Shaping a minibinder against an Actinomadura ATP-binding protein

The target is an ATP-binding protein from Actinomadura, or possibly one domain of it.

Target sequence: MVEMLPLVAEVGSVAVGRRWLRDVLEPEFGEGHPKVDDTLQALSEVLTNAVLYGTGRHVRVTCTVDGDGAEVAVHNDGRAGGMRPQRQNAAPDAEGGRGLDLVAAFSDQWGIKLIPPDEVKVWFRVRFA

Starting binder, 63 residues: GIKFEIDENGTIIITMTKEEWENQPEELKRLFKIALGNLPDASETGFSFVRETLREIELVIAQ

This is the structural model for those sequences.
Amino acid sequence: MVEMLPLVAEVGSVAVGRRWLRDVLEPEFGEGHPKVDDTLQALSEVLTNAVLYGTGRHVRVTCTVDGDGAEVAVHNDGRAGGMRPQRQNAAPDAEGGRGLDLVAAFSDQWGIKLIPPDEVKVWFRVRFA
Amino acid sequence: GIKFEIDENGTIIITMTKEEWENQPEELKRLFKIALGNLPDASETGFSFVRETLREIELVIAQ
């Protein structure tokens, strides 16, 4: 089963993505499952990073449920999805790797795909068994 | 080890299991975090930085 949520690349979309993902995962794996909350926290970090540092006007969140696990992915559309205003300098408060630490802590496997010139996909897999 | 590929089009693919990540030296984890966490914009400049950092990681592992 594959579910997809298109989002505008803005900070408010992070909460929308968390709520959506909870609505996908809890019916499959149980209301209040502790790994659901962990998965939502990992999504928040990945999605926040995509919103703050991606270049497209939109991001997409996908969730693929298979057996006792799920894969969550965040796709930046890059410039092909439209340009948004972009800072010319790196954000001074960008702390490298915090989202990566959470993804690594909560995931059995994760990956990143960087497609030139500016498309990014981050995915992680969680087992709920 | 760290598993990554850079294809002929410049696409970078990184895959990691929990066990692989937990078994990395802290210095290599730091380099990975710098490469991926210091990608403030997805761009050719940011992707070039990631490619060069990954090549440095390969050199460290080879020693």

The site centers on an exposed strand edge, target Trp110 to Leu114, which pairs with the binder's second strand. Beside it, the binder's helices meet the target helix carrying Leu100 and Asp101 and the turn around Pro117. All structures and outcomes here are model predictions, and experiments might show something different.

Each variant is made from the incumbent, the best design so far, and compared with it. Substitutions are always in the binder.

Q: Binder Val50, in the third helix, rests on target Leu114. What is the net effect of V50I on binding?

A: A predicted net loss. The variant has no reliable pose, so contacts cannot explain why one extra carbon hurts. Val50 stays.

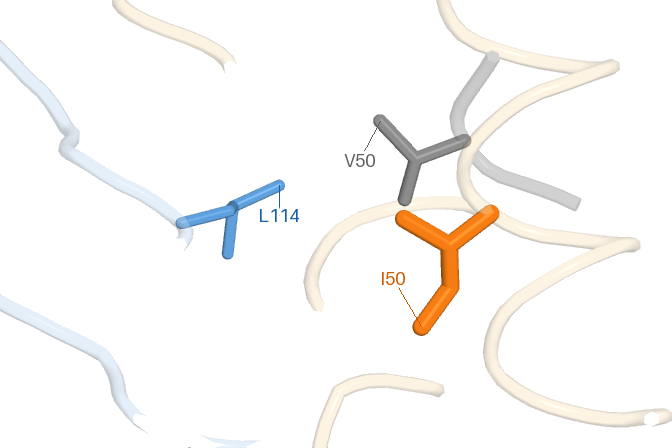
V50I beside target Leu114, with the old side chain gray, the new one orange and target residues blue. In every panel, a dashed line is a polar contact in that particular model; the discussion ignores those that don't recur across predictions.

Q: On the binder's pairing strand, Gly10 grazes target Leu114 and Pro116, and Ile13 lies against target Lys113. Suppose G10E and I13D were introduced. What would happen to binding?

A: It is predicted to improve, and both are kept. Neither new residue makes much contact, but binder Trp21 gains a hydrogen bond to target Asp101. An acid may suit the positive Lys113, though no salt bridge appears and neither substitution is isolated.

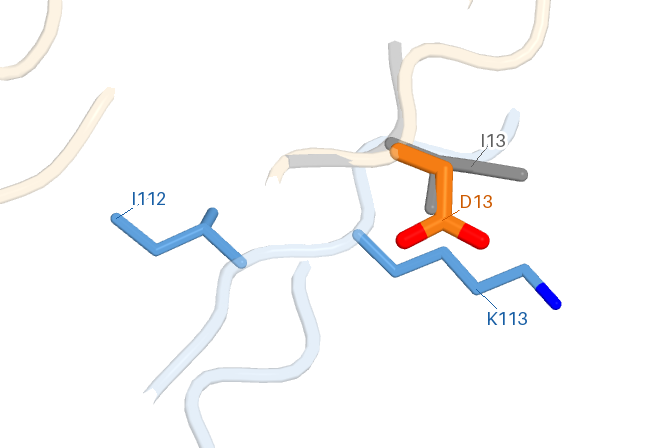
I13D with target Ile112 and Lys113.

Q: Binder Lys18, in the first helix, hydrogen-bonds to the backbone of target Ala105 and Asp108. Loop residue Asn9 brushes target Pro116, and second-helix Phe32 brushes target Leu100. How does the N9I, K18R, F32L variant fare?

A: Far worse in the prediction, and it is dropped. No dependable pose emerges. Disturbing the Lys18 bonds is one possibility, but any of the three could be responsible.

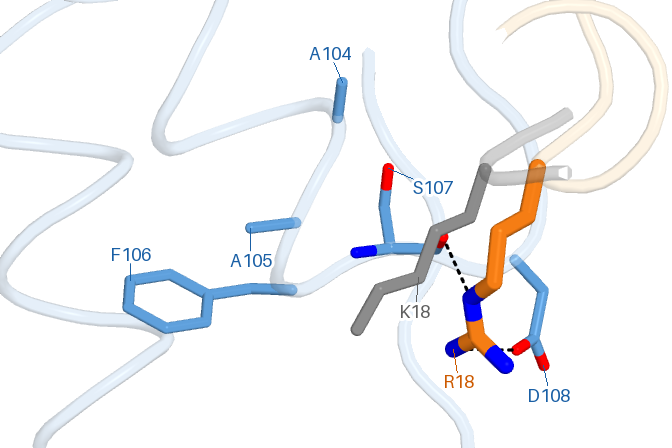
K18R with target Ala104 through Asp108.

Q: Binder Leu39, ending the second helix, touches target Ala50, while Val50 meets target Leu114 and Asn9 grazes target Pro116. Do N9D, L39R and V50Y together reduce affinity?

A: Yes, predicted affinity decreases, so the incumbent stands. The binder shifts, and its Tyr50 reaches target Leu114 and Val120. Its Arg39 lies on target Tyr53 but near target Arg87, where repulsion between positive charges may contribute to the loss.

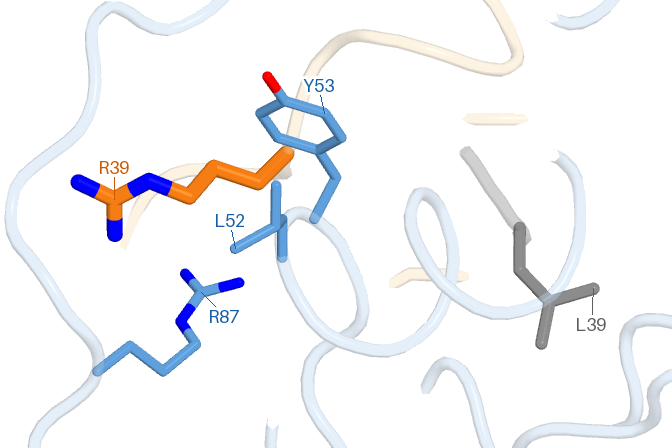
L39R with target Tyr53 and Arg87, the old binder overlaid on the new pose.

Q: Binder Glu10 only skims target Leu114 and Pro116, and Leu39 still touches target Ala50. What is the net effect of E10G with L39A?

A: A predicted net gain, and both carry forward. Ala39 hardly meets target Tyr53, but the pose shifts, bringing binder Phe32, Lys33 and Leu36 against target Ile112, Leu100 and Val122, respectively. A smaller residue at 39 may let this helix settle, and the earlier glutamate appears dispensable.

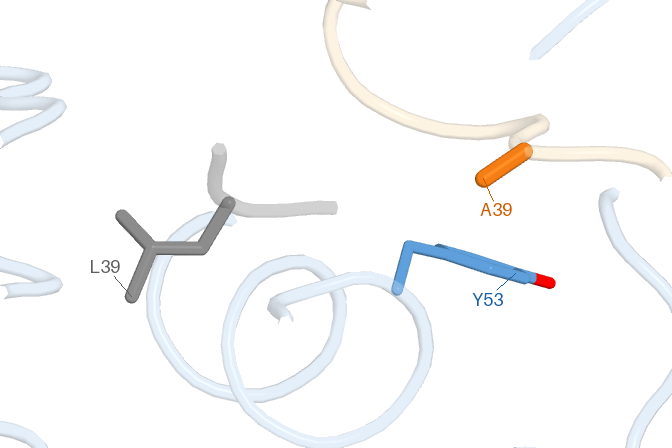
L39A with target Tyr53, the old binder overlaid on the new pose.

Q: Binder Phe47, in the third helix, covers target Leu114 through Glu119. Suppose F47D were introduced. What would happen?

A: Modelled binding would weaken sharply, so Phe47 stays. The aspartate touches only target Asp118. Placing an acid against another acid, beside a largely nonpolar patch, probably explains the cost.

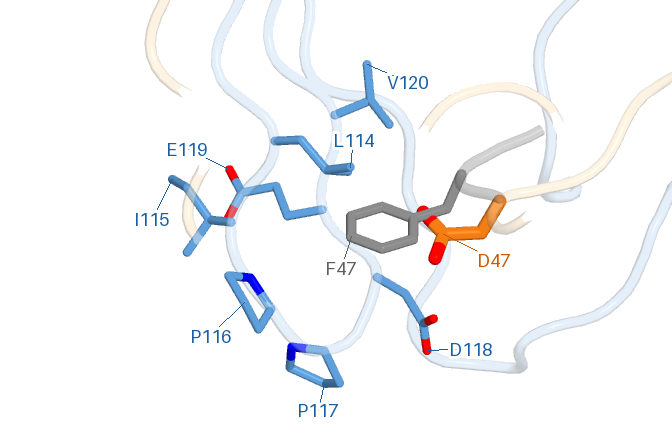
F47D with target Leu114 through Val120.

Q: In the binder's second helix, Lys33 forms a salt bridge with target Asp101, and Gly37 grazes target Tyr53 and Pro92. Ala42, in the following loop, grazes target Arg84. How does the K33R, G37K, A42T variant fare?

A: It is predicted to fare better and becomes the incumbent. In a shifted pose, Arg33 bridges target Glu95 and Asp101. Lys37 lies along target Tyr53 and hydrogen-bonds to the backbone of target Ala91 and Ala94. Thr42 bonds to target Thr55 and nestles against target Asn76, Asp118 and Val120. Long positive side chains plausibly suit the acidic loop, though credit cannot be divided.

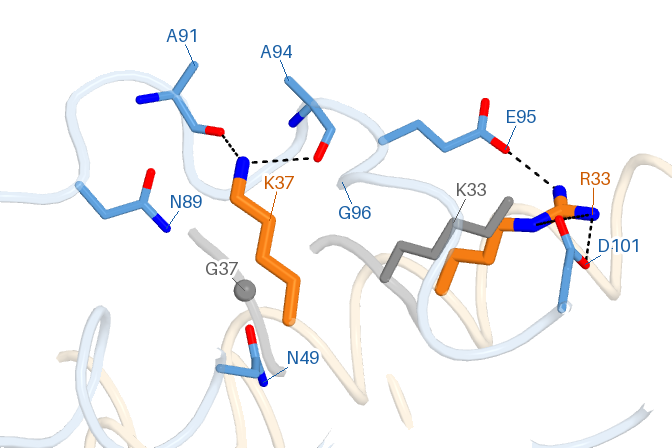
K33R and G37K with target Asn49, Ala91, Ala94, Glu95 and Asp101.

Q: Binder Ile14, on the pairing strand, makes a backbone hydrogen bond with target Ile112, as loop residue Asp41 does with target Tyr53. Do I14Y and D41W reduce affinity?

A: Yes, predicted affinity falls steeply, and neither is kept. Tyr14 retains the strand bond and Trp41 spreads over target Thr55 and Gly82 through Pro85, but binder Arg33 loses its bridge to target Glu95. Either ring might disturb the fit despite the added contact.

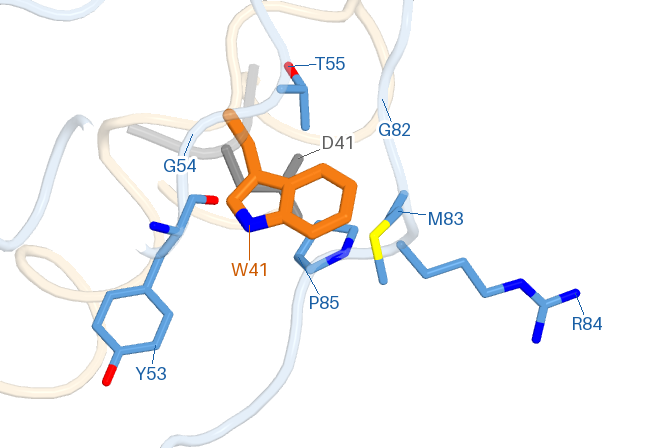
D41W with target Tyr53, Thr55 and Gly82 through Pro85.

Q: Binder Asp13 now lies against target Lys113, and Thr42 bonds to target Thr55 while touching target Asn76, Asp118 and Val120. What is the net effect of D13I with T42S?

A: A net loss is predicted, and both are discarded. Ile13 still touches target Lys113 but offers no countercharge. Ser42 finds backbone-mediated bonds with target Thr55 and Asp118, yet gives up threonine's packing. The missing charge or the missing methyl could matter.

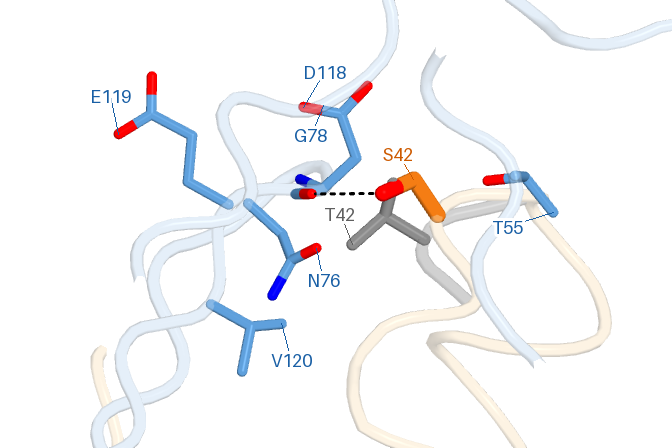
T42S with target Thr55, Asn76, Gly78, Asp118 and Val120.

Q: Binder Arg33 bridges target Glu95 and Asp101, neighboring Ile34 touches target Asp93, and Phe47 covers target Leu114 through Asp118. Suppose R33N, I34H and F47V were introduced. What would happen?

A: Binding is expected to weaken, leaving the incumbent in place. Asn33 bonds to the backbone of target Leu100, while His34 and Val47 make only glancing contact. Losing the positive charge at 33, and with it both salt bridges, is a plausible cause.

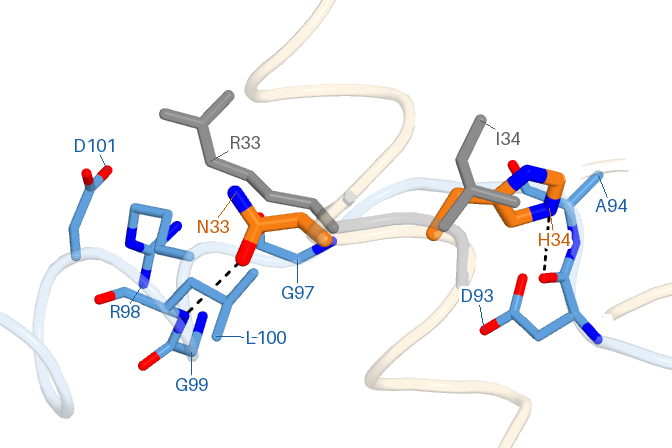
R33N and I34H with target Asp93, Gly97, Leu100 and Asp101.

Q: Binder Ile14 pairs with target Ile112. Arg30, in the second helix, bonds to the backbone of target Asp93 and touches target Glu95. How does the I14W, R30Y variant fare?

A: Much worse, by prediction, and it is set aside. Trp14 keeps the strand bond and leans on target Ile112. Tyr30 touches target Ala94, but the bond to Asp93 is gone, as is binder Arg33's bridge to Glu95. Both variants with a ring at 14 do badly, suggesting limited room, although each includes another substitution.

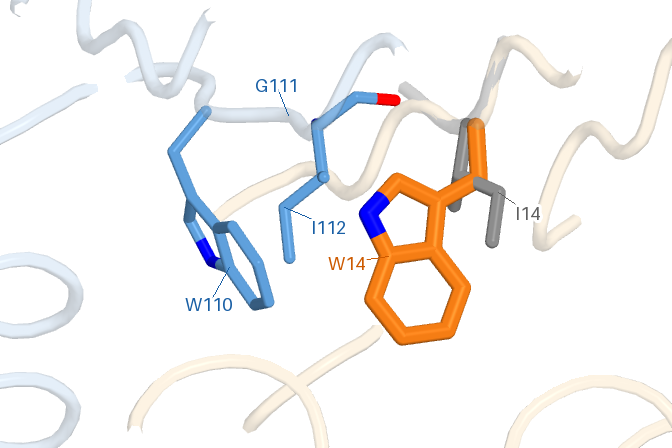
I14W with target Trp110, Gly111 and Ile112.

Q: Binder Thr42 bonds to target Thr55, while third-helix Val50 and Arg51 both touch target Leu114. Do T42N, V50S and R51Y reduce affinity?

A: Yes, computed affinity drops greatly, and the incumbent remains. None of the new residues holds a stable contact with the target. This flank seems to come loose, perhaps partly because serine is a poor partner for leucine.

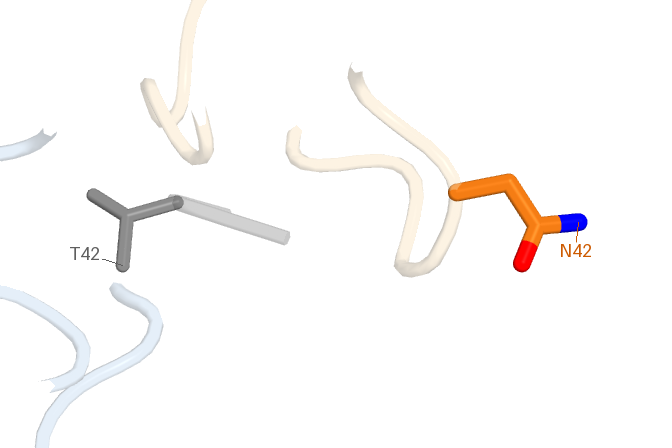
T42N, with the old binder overlaid on the new pose and no target residue near enough to draw.

Q: Binder Leu54, further along the third helix, also touches target Leu114. What is the net effect of L54F?

A: Essentially none is predicted, so Leu54 stays. The ring reaches target Ile112 as well as Leu114, suggesting that extra bulk fits here without adding much.

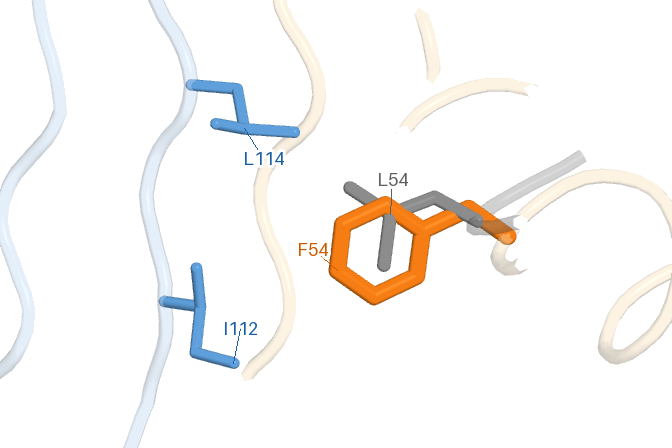
L54F with target Ile112 and Leu114.

Q: Binder Phe47 spans target Leu114 through Asp118. Suppose F47V were introduced alone. What would happen?

A: Predicted binding would change little, and it is not adopted. Val47 touches just target Leu114 and Asp118, while binder residues 40 to 42 gain contacts with target Thr55, perhaps compensating. The earlier loss with R33N and I34H therefore more likely came from that pair.

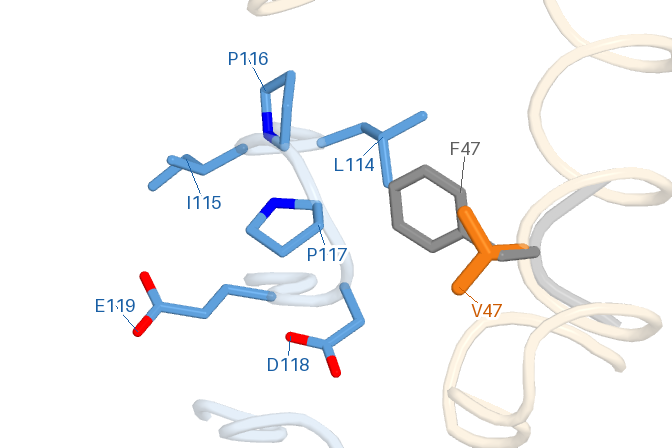
F47V with target Leu114 through Glu119.

Q: Binder Asp13 touches target Lys113, and loop residue Pro40 sits on target Asn49 and Ala50. How does the D13S, P40V variant fare?

A: It fares worse in the model and is dropped. Ser13 scarcely reaches target Lys113. Val40 adds contacts with target Tyr53, Gly54 and Asn76, but binder Thr42 loses its hold on target Thr55 and Val120. Proline's rigidity may position this loop, or the acid at 13 may be missed.

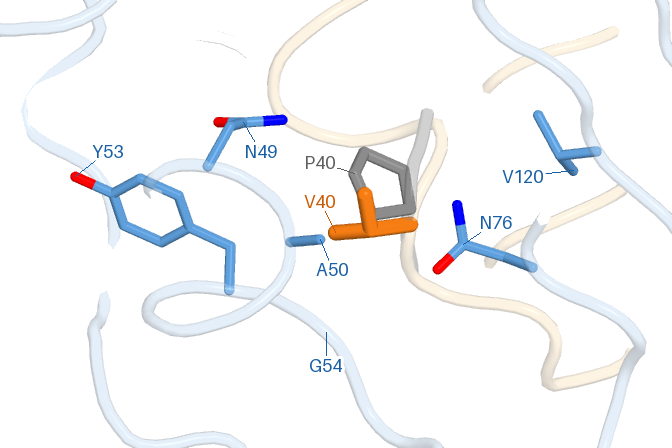
P40V with target Asn49, Ala50, Tyr53, Gly54 and Asn76.

Q: Binder Phe47 still covers target Leu114 through Asp118. Does F47I reduce affinity?

A: No, predicted affinity seems steady, and the incumbent is retained. Ile47 touches only target Asp118, while the binder's neighboring loop gains bonds to target Thr55 and Gly78. With valine also tolerated, aspartate's loss probably reflects its charge more than the missing ring.

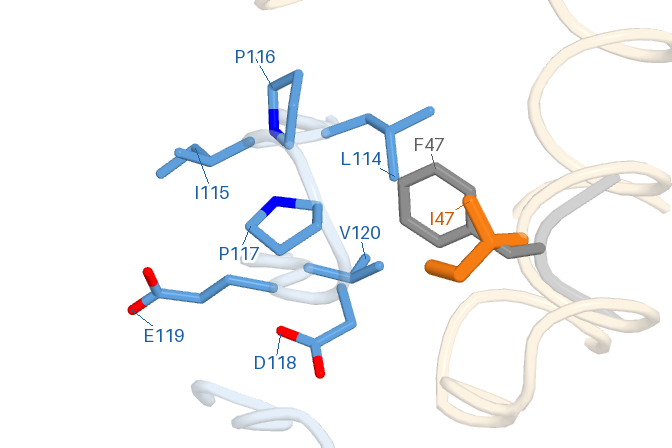
F47I with target Leu114 through Val120.

Q: Binder Leu36, in the second helix, contacts target Leu100, Ile112 and Val122, and its backbone bonds to target Asn49. What is the net effect of L36F?

A: A predicted net gain, which carries forward. Phe36 sits among target Val46, Gly99, Leu100, Val103 and Val122, and the larger ring probably fills this nonpolar pocket better. Binder Lys37 gains a salt bridge to target Asp93, while binder Arg33 loses its bridge to Glu95, so that bridge seems inessential.

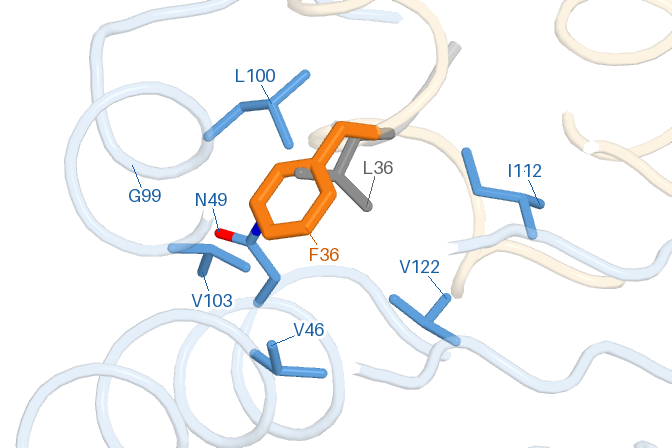
L36F with target Val46, Gly99, Leu100, Val103 and Val122.

Q: Binder Thr15, on the pairing strand, touches target Gln109 and Trp123. Suppose T15S were introduced. What would happen?

A: Binding is predicted to improve, and serine is kept. Ser15 touches only target Trp123, but binder Ile14 now packs against target Ile112, and the backbone of binder Phe36 and Lys37 bonds to target Asn49. Removing a methyl may let the strands settle more snugly.

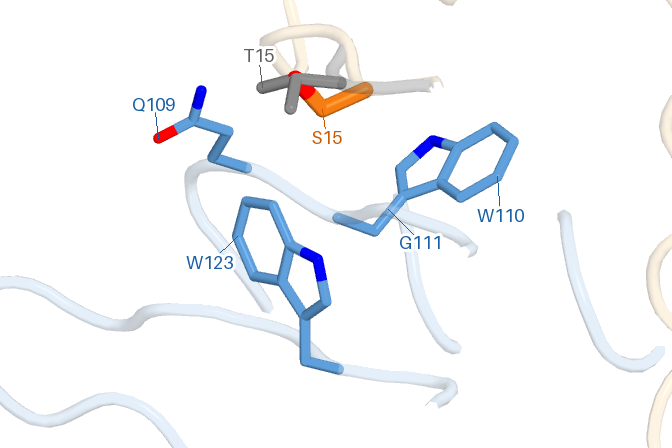
T15S with target Gln109, Trp110 and Trp123.

That variant is the overall best, carrying I13D, T15S, K33R, L36F, G37K, L39A and A42T. It is predicted to bind far better than the start, with a confidently modelled interface.

Final binder: GIKFEIDENGTIDISMTKEEWENQPEELKRLFRIAFKNAPDTSETGFSFVRETLREIELVIAQ

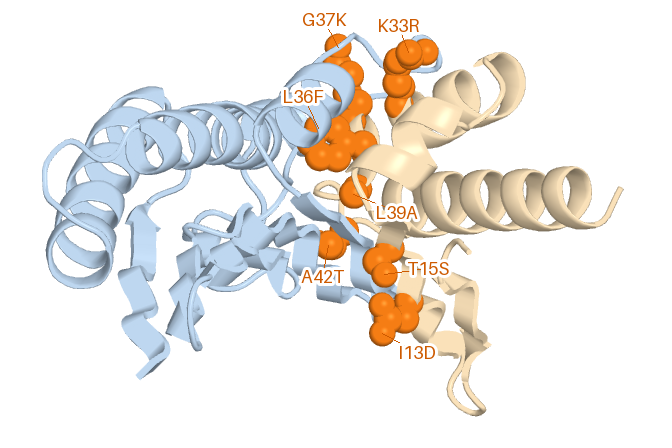
The whole final complex, with the target pale blue, the binder pale orange and side chains that differ from the start as orange spheres.

The predictions favor a binder whose residues 12, 14 and 16 pair through their backbone with target Leu114, Ile112 and Trp110, flanked by binder Lys18 and Trp21. Single substitutions support phenylalanine at binder position 36 for the nonpolar pocket, a small serine at 15 against target Trp123, and valine over isoleucine at 50. Position 47 accepts several nonpolar side chains, and 54 takes leucine or phenylalanine.

Less certainly, since these come from combined substitutions, the predictions favor positive residues at binder positions 33 and 37 for target Asp101 and Asp93, an acid at 13 beside target Lys113, alanine at 39, proline at 40 and threonine at 42. They argue against an acid at 47 beside target Asp118 and, more tentatively, against large rings at 14 or a positive charge at 39 near target Arg87.